# A nanobody against ArdR, swap by swap

Let's begin with a tryptophan. It sits on a strand of our target, the antirestriction protein ArdR from Pseudomonadota, next to a lysine and just ahead of a stretch rich in charged residues. Our binder is a nanobody, numbered sequentially along its chain.

The target: MTQLIEALRATATRWRAGNQEHPGGVVLVWEGEVYGWKNELRDPESERPGTYAVDKAGVVFKAEGGDNYNGAKAWVAVDPDGR

The starting nanobody: QVQLQESGGGLVQAGGSLTLSCAVSGLTSDDYTIGWFRQAPGKEREFVAAIYLKDGDVYYTDSVKGRFTISRDNAKNTVFLQMNSLKPEDTAVYYCAAGQQKRYWPLMSAEYYDYWGQGTQVTVSS

Backbone model:
Amino acid sequence: MTQLIEALRATATRWRAGNQEHPGGVVLVWEGEVYGWKNELRDPESERPGTYAVDKAGVVFKAEGGDNYNGAKAWVAVDPDGR
Amino acid sequence: QVQLQESGGGLVQAGGSLTLSCAVSGLTSDDYTIGWFRQAPGKEREFVAAIYLKDGDVYYTDSVKGRFTISRDNAKNTVFLQMNSLKPEDTAVYYCAAGQQKRYWPLMSAEYYDYWGQGTQVTVSS
């Protein structure tokens, strides 16, 4: 729970340090590995449910709803102290 | 008709850099993903990187993380793959491809892409 959030933040920070051509936005993480980047948090339907997005401030979002064929329905902020 | 032409391949020493270009013509909208794939002898084509032309969203395979950058010059309809810190395992024929975009998933599949270039050889010597 909290360890997952911290791991996602660390992974995103390390990726951003090596990929400065893609500033800001959100870093996309699937099963602990960075696979993409968007210039802002948007278009959940382009991603698989269960994908994480990490913004520059370290806020973690999860792609929720939908299915693998249609993509996700929403980006939902992950609360490290709650659900 | 969408047409794609790769250029920029060649022979380079390990640790070196190359920039591949994909000239794209025939687009009637910006609702396309342009992807780079590569194929080494005896292996399946594998996904390398992709860019969604409308918004500039980018995607990379794990094996190129931190080393390759995909970008687009909108004024010239060209997509670039900047390859740095090249390794012998990067040796392959590199293809650019275009697919109609409603979803990026699964953008790692060659089946997603309807139009393909002829390929350009990249050889990385040790």

Every structure and outcome here is computed rather than measured, with each swap's effect inferred from a prediction of the complex.

That tryptophan is the target's W37. The binder's CDR2 lies against it, while CDR3 reaches the target's loops around R48 and Y69. Each step alters the working design, our best so far.

## D57V/W105E

The D57V/W105E variant should bind far less tightly than the starting design. The binder's D57, in CDR2, forms salt bridges with the target's K38 and R42, which valine cannot do. In CDR3, glutamate replaces a large ring resting on the target's R48 and N68. No reliable pose emerges, and either swap could be responsible.

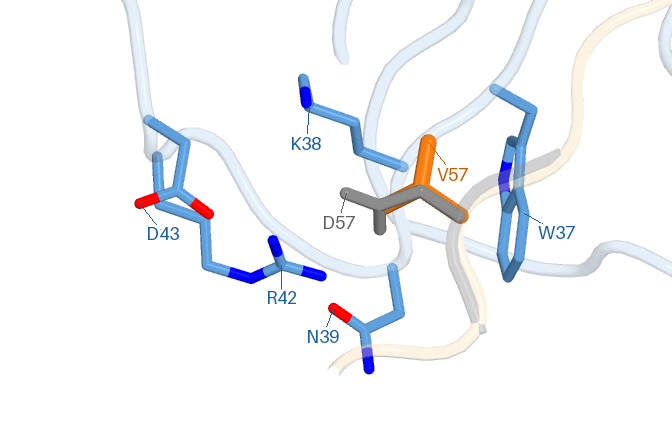
D57V laid onto the earlier pose near K38 and R42, with the old side chain gray, the new one orange and target residues blue. Dashes in these pictures mark polar contacts in a single prediction; the discussion ignores those that don't recur across predictions.

## Y59E/W105F

With Y59E/W105F, the binder is expected to bind much less readily. Its Y59, in CDR2, packs against the target's L28 and Y35 and hydrogen-bonds to K38 and E47. Glutamate could repel E47, while phenylalanine shrinks the ring at 105. The placement becomes uncertain.

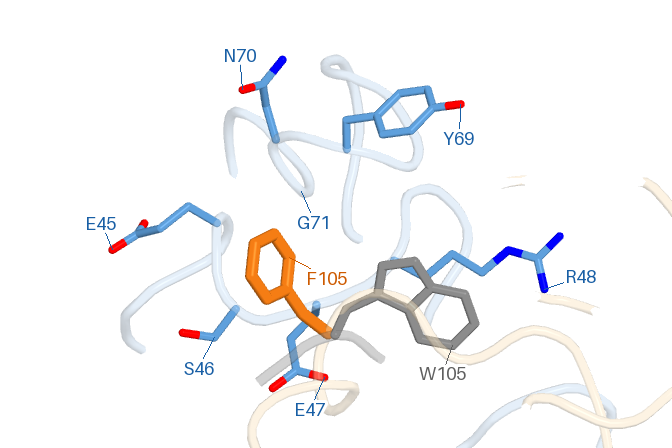
W105F with the target's E47, R48 and Y69.

## D57E/R103V

D57E/R103V makes the binder far less sticky in the prediction. Glutamate keeps the charge at 57 but extends its reach. Valine replaces a CDR3 arginine that lies against the target's Y69 and hydrogen-bonds to its backbone. With no trustworthy pose, we cannot separate the effects.

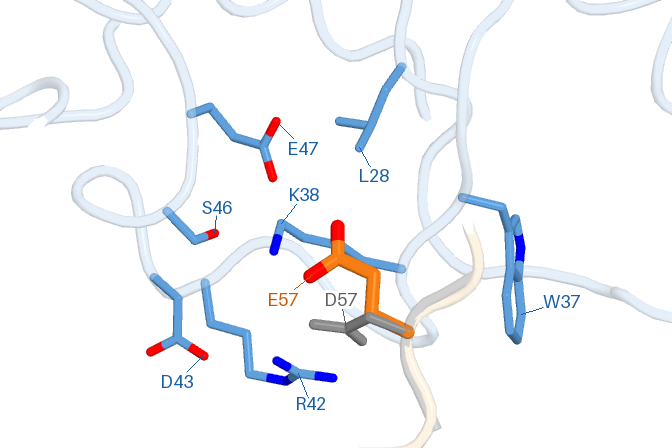
D57E laid onto the earlier pose near the target's K38, R42 and D43.

## G56I/V58L/Y59N

Next comes G56I/V58L/Y59N, which greatly hurts modelled binding. The binder's G56 only grazes the target's W37, while V58 pairs backbones with W37 and packs against it and H22. Added bulk may disturb that pairing, and asparagine removes the ring at 59. The complex is left unresolved.

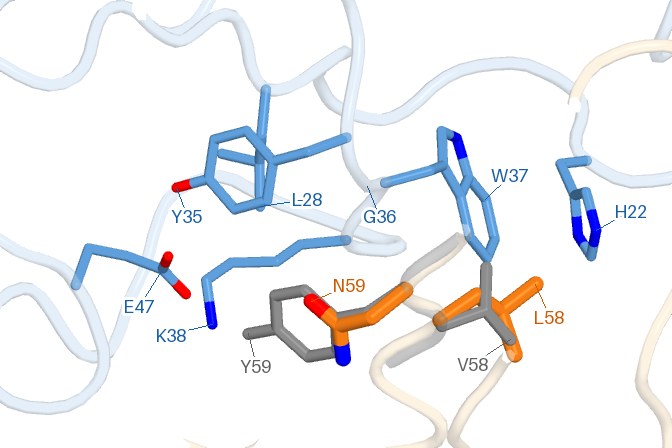
Y59N and V58L laid onto the earlier pose near the target's H22, Y35 and W37.

## G56D/V58I/R103N

G56D/V58I/R103N, compared with the working design, is predicted to reduce affinity sharply. Again the binder loses a flexible glycine and gains bulk beside the target's W37, and asparagine may be too short to reach Y69. No dependable pose tells us which matters.

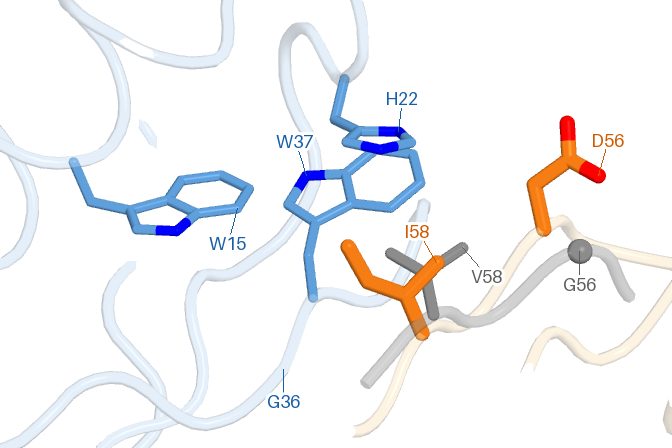
V58I and G56D with the target's H22 and W37.

## D57Q/W105Y

The D57Q/W105Y variant should bind much less tightly. Glutamine cannot form salt bridges with the target's K38 and R42, and tyrosine offers R48 and N68 a smaller ring. Both swaps look modest, yet the docking becomes doubtful.

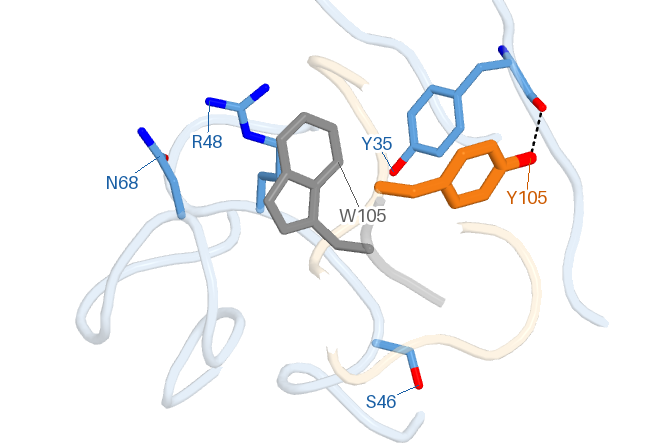
W105Y with the target's R48 and N68.

## D55E

With D55E, the binder is expected to bind far more readily. This CDR2 aspartate has a salt bridge with the target's R42 but sits near the negative D43. Glutamate still packs against R42, gives up both charge interactions, and hydrogen-bonds through its own backbone to N39. Meanwhile the binder's Y104 gains a hydrogen bond to the target's R48, which W105 no longer packs against.

Fit may matter more here than the salt bridge. We carry E55 forward.

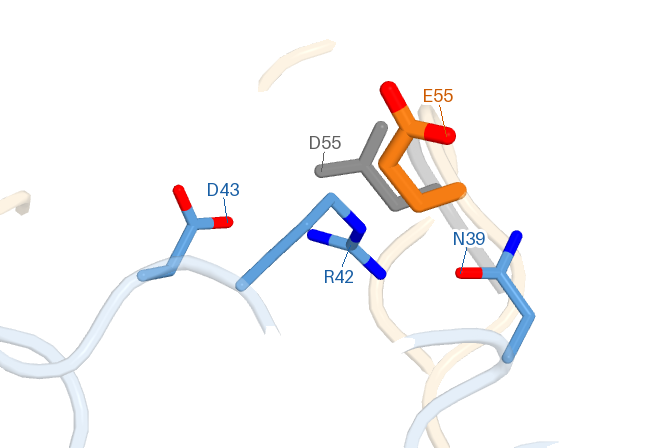
D55E with the target's N39, R42 and D43.

## K102P

K102P leaves the binder less sticky in the prediction. The CDR3 lysine only brushes the target's E45, and proline makes no lasting contact. The binder's W105 shifts its packing from the target's Y69 to R48, so the loop may rearrange, though this doesn't clearly explain the loss.

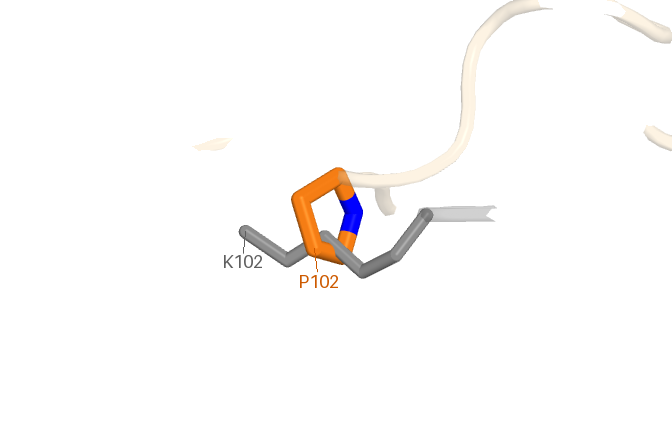
K102P, with no target residue close enough to draw.

## E55D/Y104F

Now E55D/Y104F, which badly hurts modelled binding. This undoes our earlier gain and removes the hydroxyl from the binder's Y104, which packs against the target's E47 and R48 and hydrogen-bonds to R48. No convincing pose remains, and the reversion alone could account for much of the drop.

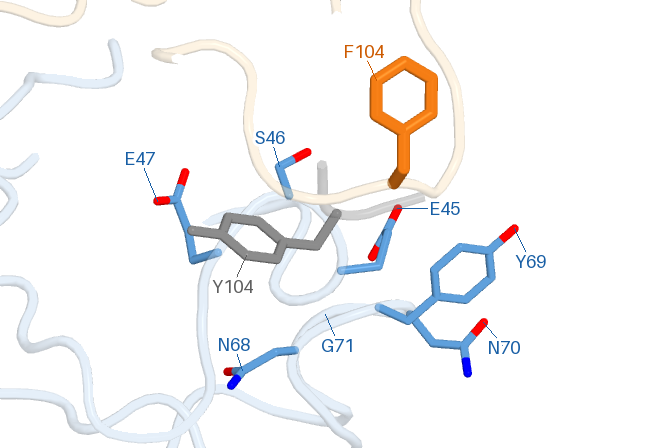
Y104F with the target's S46, E47 and Y69.

## D57Y/Y59F

D57Y/Y59F is predicted to reduce affinity greatly against the working design. Tyrosine removes the charge facing the target's K38 and R42. Phenylalanine keeps a ring at 59 but cannot hydrogen-bond to K38 or E47. The binder finds no settled position.

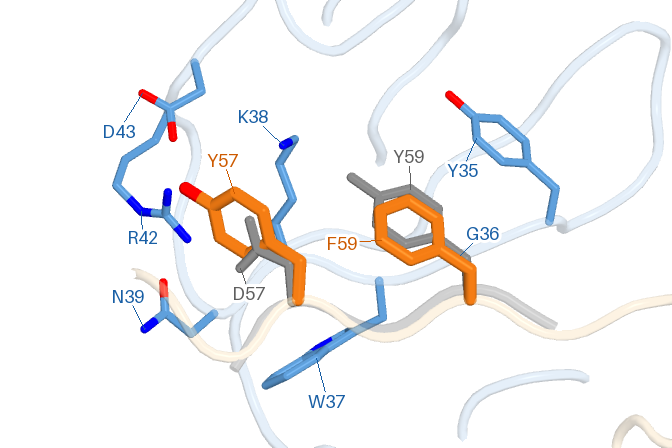
D57Y and Y59F laid onto the earlier pose near the target's Y35, K38 and R42.

## Y59Q/Y104K

The Y59Q/Y104K variant should bind far less tightly. The binder's Q59 still touches the target's Y35 but loses L28, K38 and E47. Its K104 leaves the target's E47 and R48 for Y69. The binder's R103 now packs against the target's E45, apparently poor compensation.

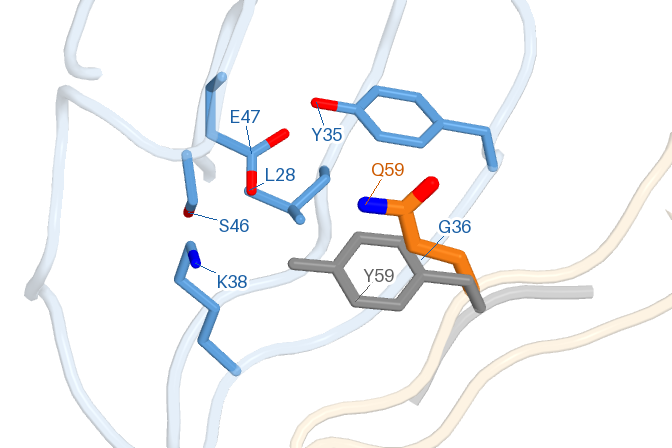
Y59Q with the target's L28, Y35, K38 and E47.

## E55Y/Y104T

With E55Y/Y104T, the binder is expected to bind more readily. Its Y55 keeps the contacts with the target's N39 and R42. The smaller T104 leaves R48 and hydrogen-bonds to E47 and the backbone of S46.

The binder's W105 now packs against the target's E47 and R48, and its R103 bonds to the backbone of N70, although its Y59 loses the bond to E47. Both swaps enter the working design.

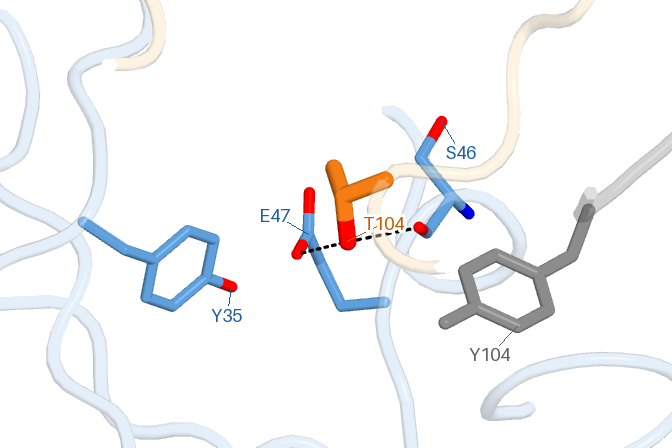
Y104T with the target's S46 and E47, the old binder laid onto the new pose.

## Y55H/G56Q

Y55H/G56Q renders the binder less sticky in the prediction. Histidine still rests on the target's R42, and glutamine hardly reaches W37. But the binder's residues 55 and 57 lose their hydrogen bonds to the target's N39, and its Y59 loses the one to K38. That loosening of CDR2 seems to outweigh a new salt bridge from the binder's K102 to the target's E45.

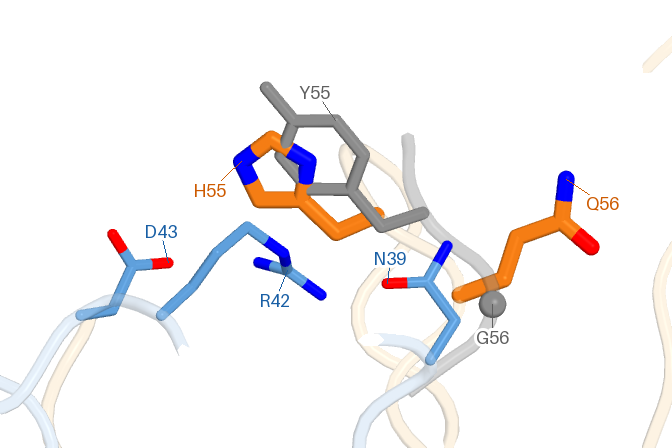
Y55H and G56Q with the target's N39, R42 and D43.

## Y55N/Y59L/R103M

We turn to Y55N/Y59L/R103M, which severely hurts modelled binding. The rings against the target's R42 and Y35 both go, and methionine cannot reproduce arginine's hydrogen bonds to the backbone of E45 and N70. The pose is too uncertain to apportion blame.

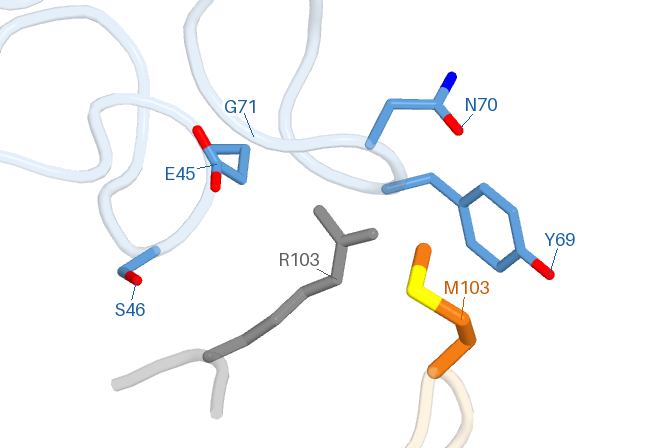
R103M laid onto the earlier pose near the target's E45 and N70.

## Y55A

Y55A, compared with the working design, is predicted to reduce affinity steeply. Alanine makes only glancing contact with the target's N39 and R42, and the binder's T104 stops packing against the target's E47. This single swap suggests that 55 needs a sizeable side chain.

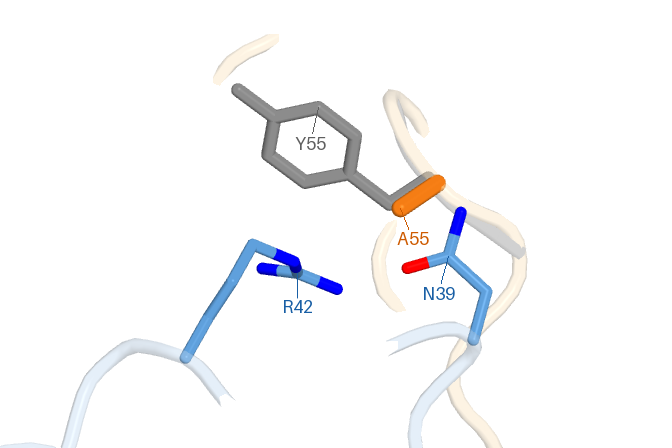
Y55A with the target's N39 and R42.

## Y55E

The Y55E variant should bind much less tightly. Glutamate keeps the same contacts with the target's N39 and R42, so these don't explain the drop. Farther away, the binder's R103 loses the target's N70, while other contacts form. With T104 present, tyrosine is clearly favored, perhaps because its flat ring suits arginine's flat charged group.

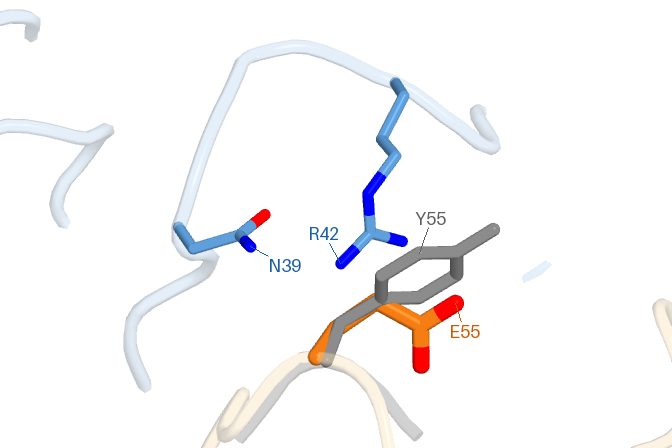
Y55E with the target's N39 and R42.

## D57P/Y59R/R103K

With D57P/Y59R/R103K, the binder is expected to bind far less readily. Proline removes the salt bridge to the target's R42, arginine brings positive charge near K38, and lysine offers fewer hydrogen-bonding options toward E45 and N70. No credible pose results.

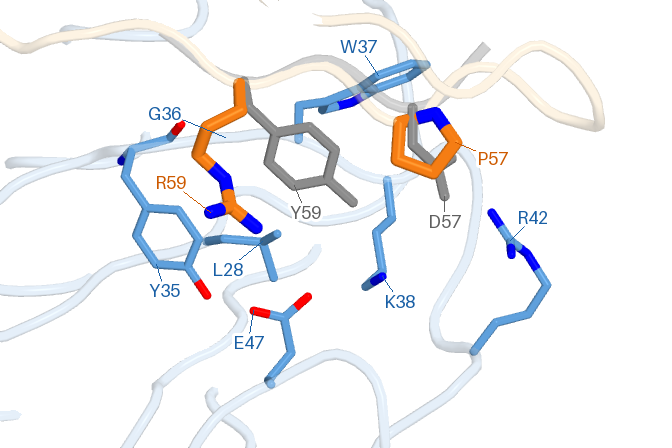
Y59R and D57P laid onto the earlier pose near the target's Y35, K38 and R42.

## K102P/T104S/P106L

K102P/T104S/P106L makes the binder stickier in the prediction. Serine keeps threonine's hydrogen bonds to the target's S46 and E47, with less packing. The binder's P102 only skims the target's S46, its L106 has no stable contact, and its R103 lets go of the target's N70.

The contacts don't explain the gain. Moving a proline may reshape CDR3, and since K102P alone was unfavorable earlier, context seems to matter. We keep all three swaps.

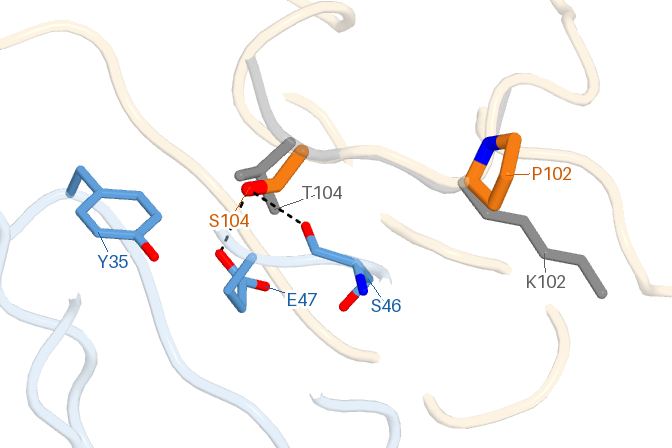
T104S and K102P with the target's S46 and E47.

## Q101I/A110P

Then Q101I/A110P, which neither helps nor hurts modelled binding appreciably. Neither CDR3 position holds a contact before or after, which probably explains the tolerance, although the binder's Y59 regains packing on the target's L28. The working design stands.

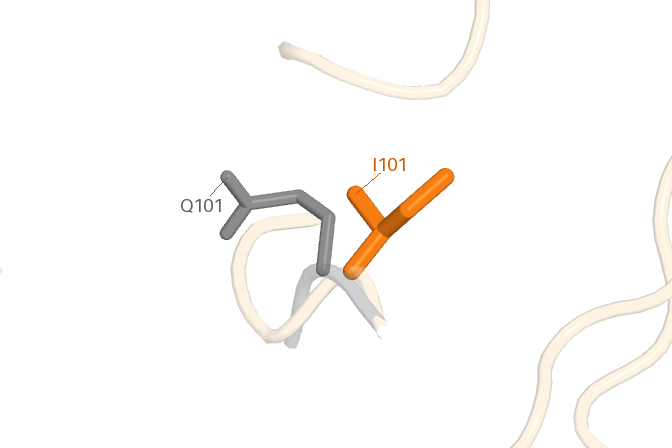
Q101I, with no target residue close enough to draw.

## What this target wants

Our best design carries D55Y/K102P/Y104S/P106L. It has a confidently modelled interface and is predicted to bind far better than the start.

Its sequence: QVQLQESGGGLVQAGGSLTLSCAVSGLTSDDYTIGWFRQAPGKEREFVAAIYLKYGDVYYTDSVKGRFTISRDNAKNTVFLQMNSLKPEDTAVYYCAAGQQPRSWLLMSAEYYDYWGQGTQVTVSS

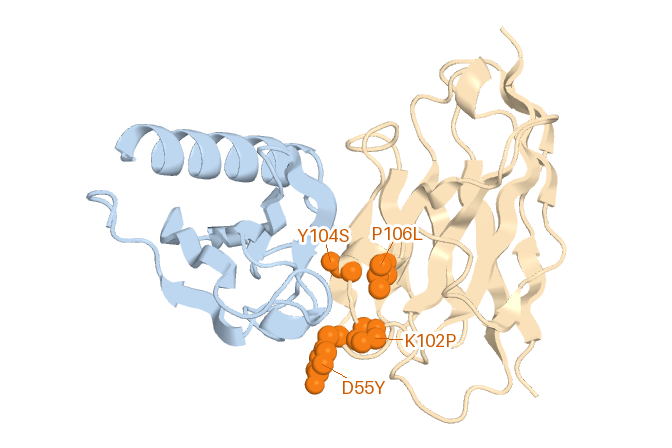
The final complex, target pale blue and binder pale orange, with side chains that differ from the start as orange spheres.

The predictions favor a binder that pairs backbones with the target's strand, V58 with W37 and Y60 with Y35. Beside that, they favor tyrosine at 55 against the target's R42, aspartate at 57 bridging K38 and R42, and tyrosine at 59, whose ring meets Y35 and whose hydroxyl reaches K38. The binder's framework adds K65 against the target's E33 and T69 against E21, both untested.

In CDR3, they favor arginine at 103 reaching the target's loop backbone, a small hydroxyl side chain at 104 for S46 and E47 (alongside the binder's Y55), and tryptophan at 105 spread over the target's S46, E47, R48 and G71.

Avoid a small side chain at 55, and be wary of replacing the binder's G56, D57, V58, Y59, R103 or W105. Every variant altering them is predicted to bind worse, though none was changed alone, so their individual importance remains an inference.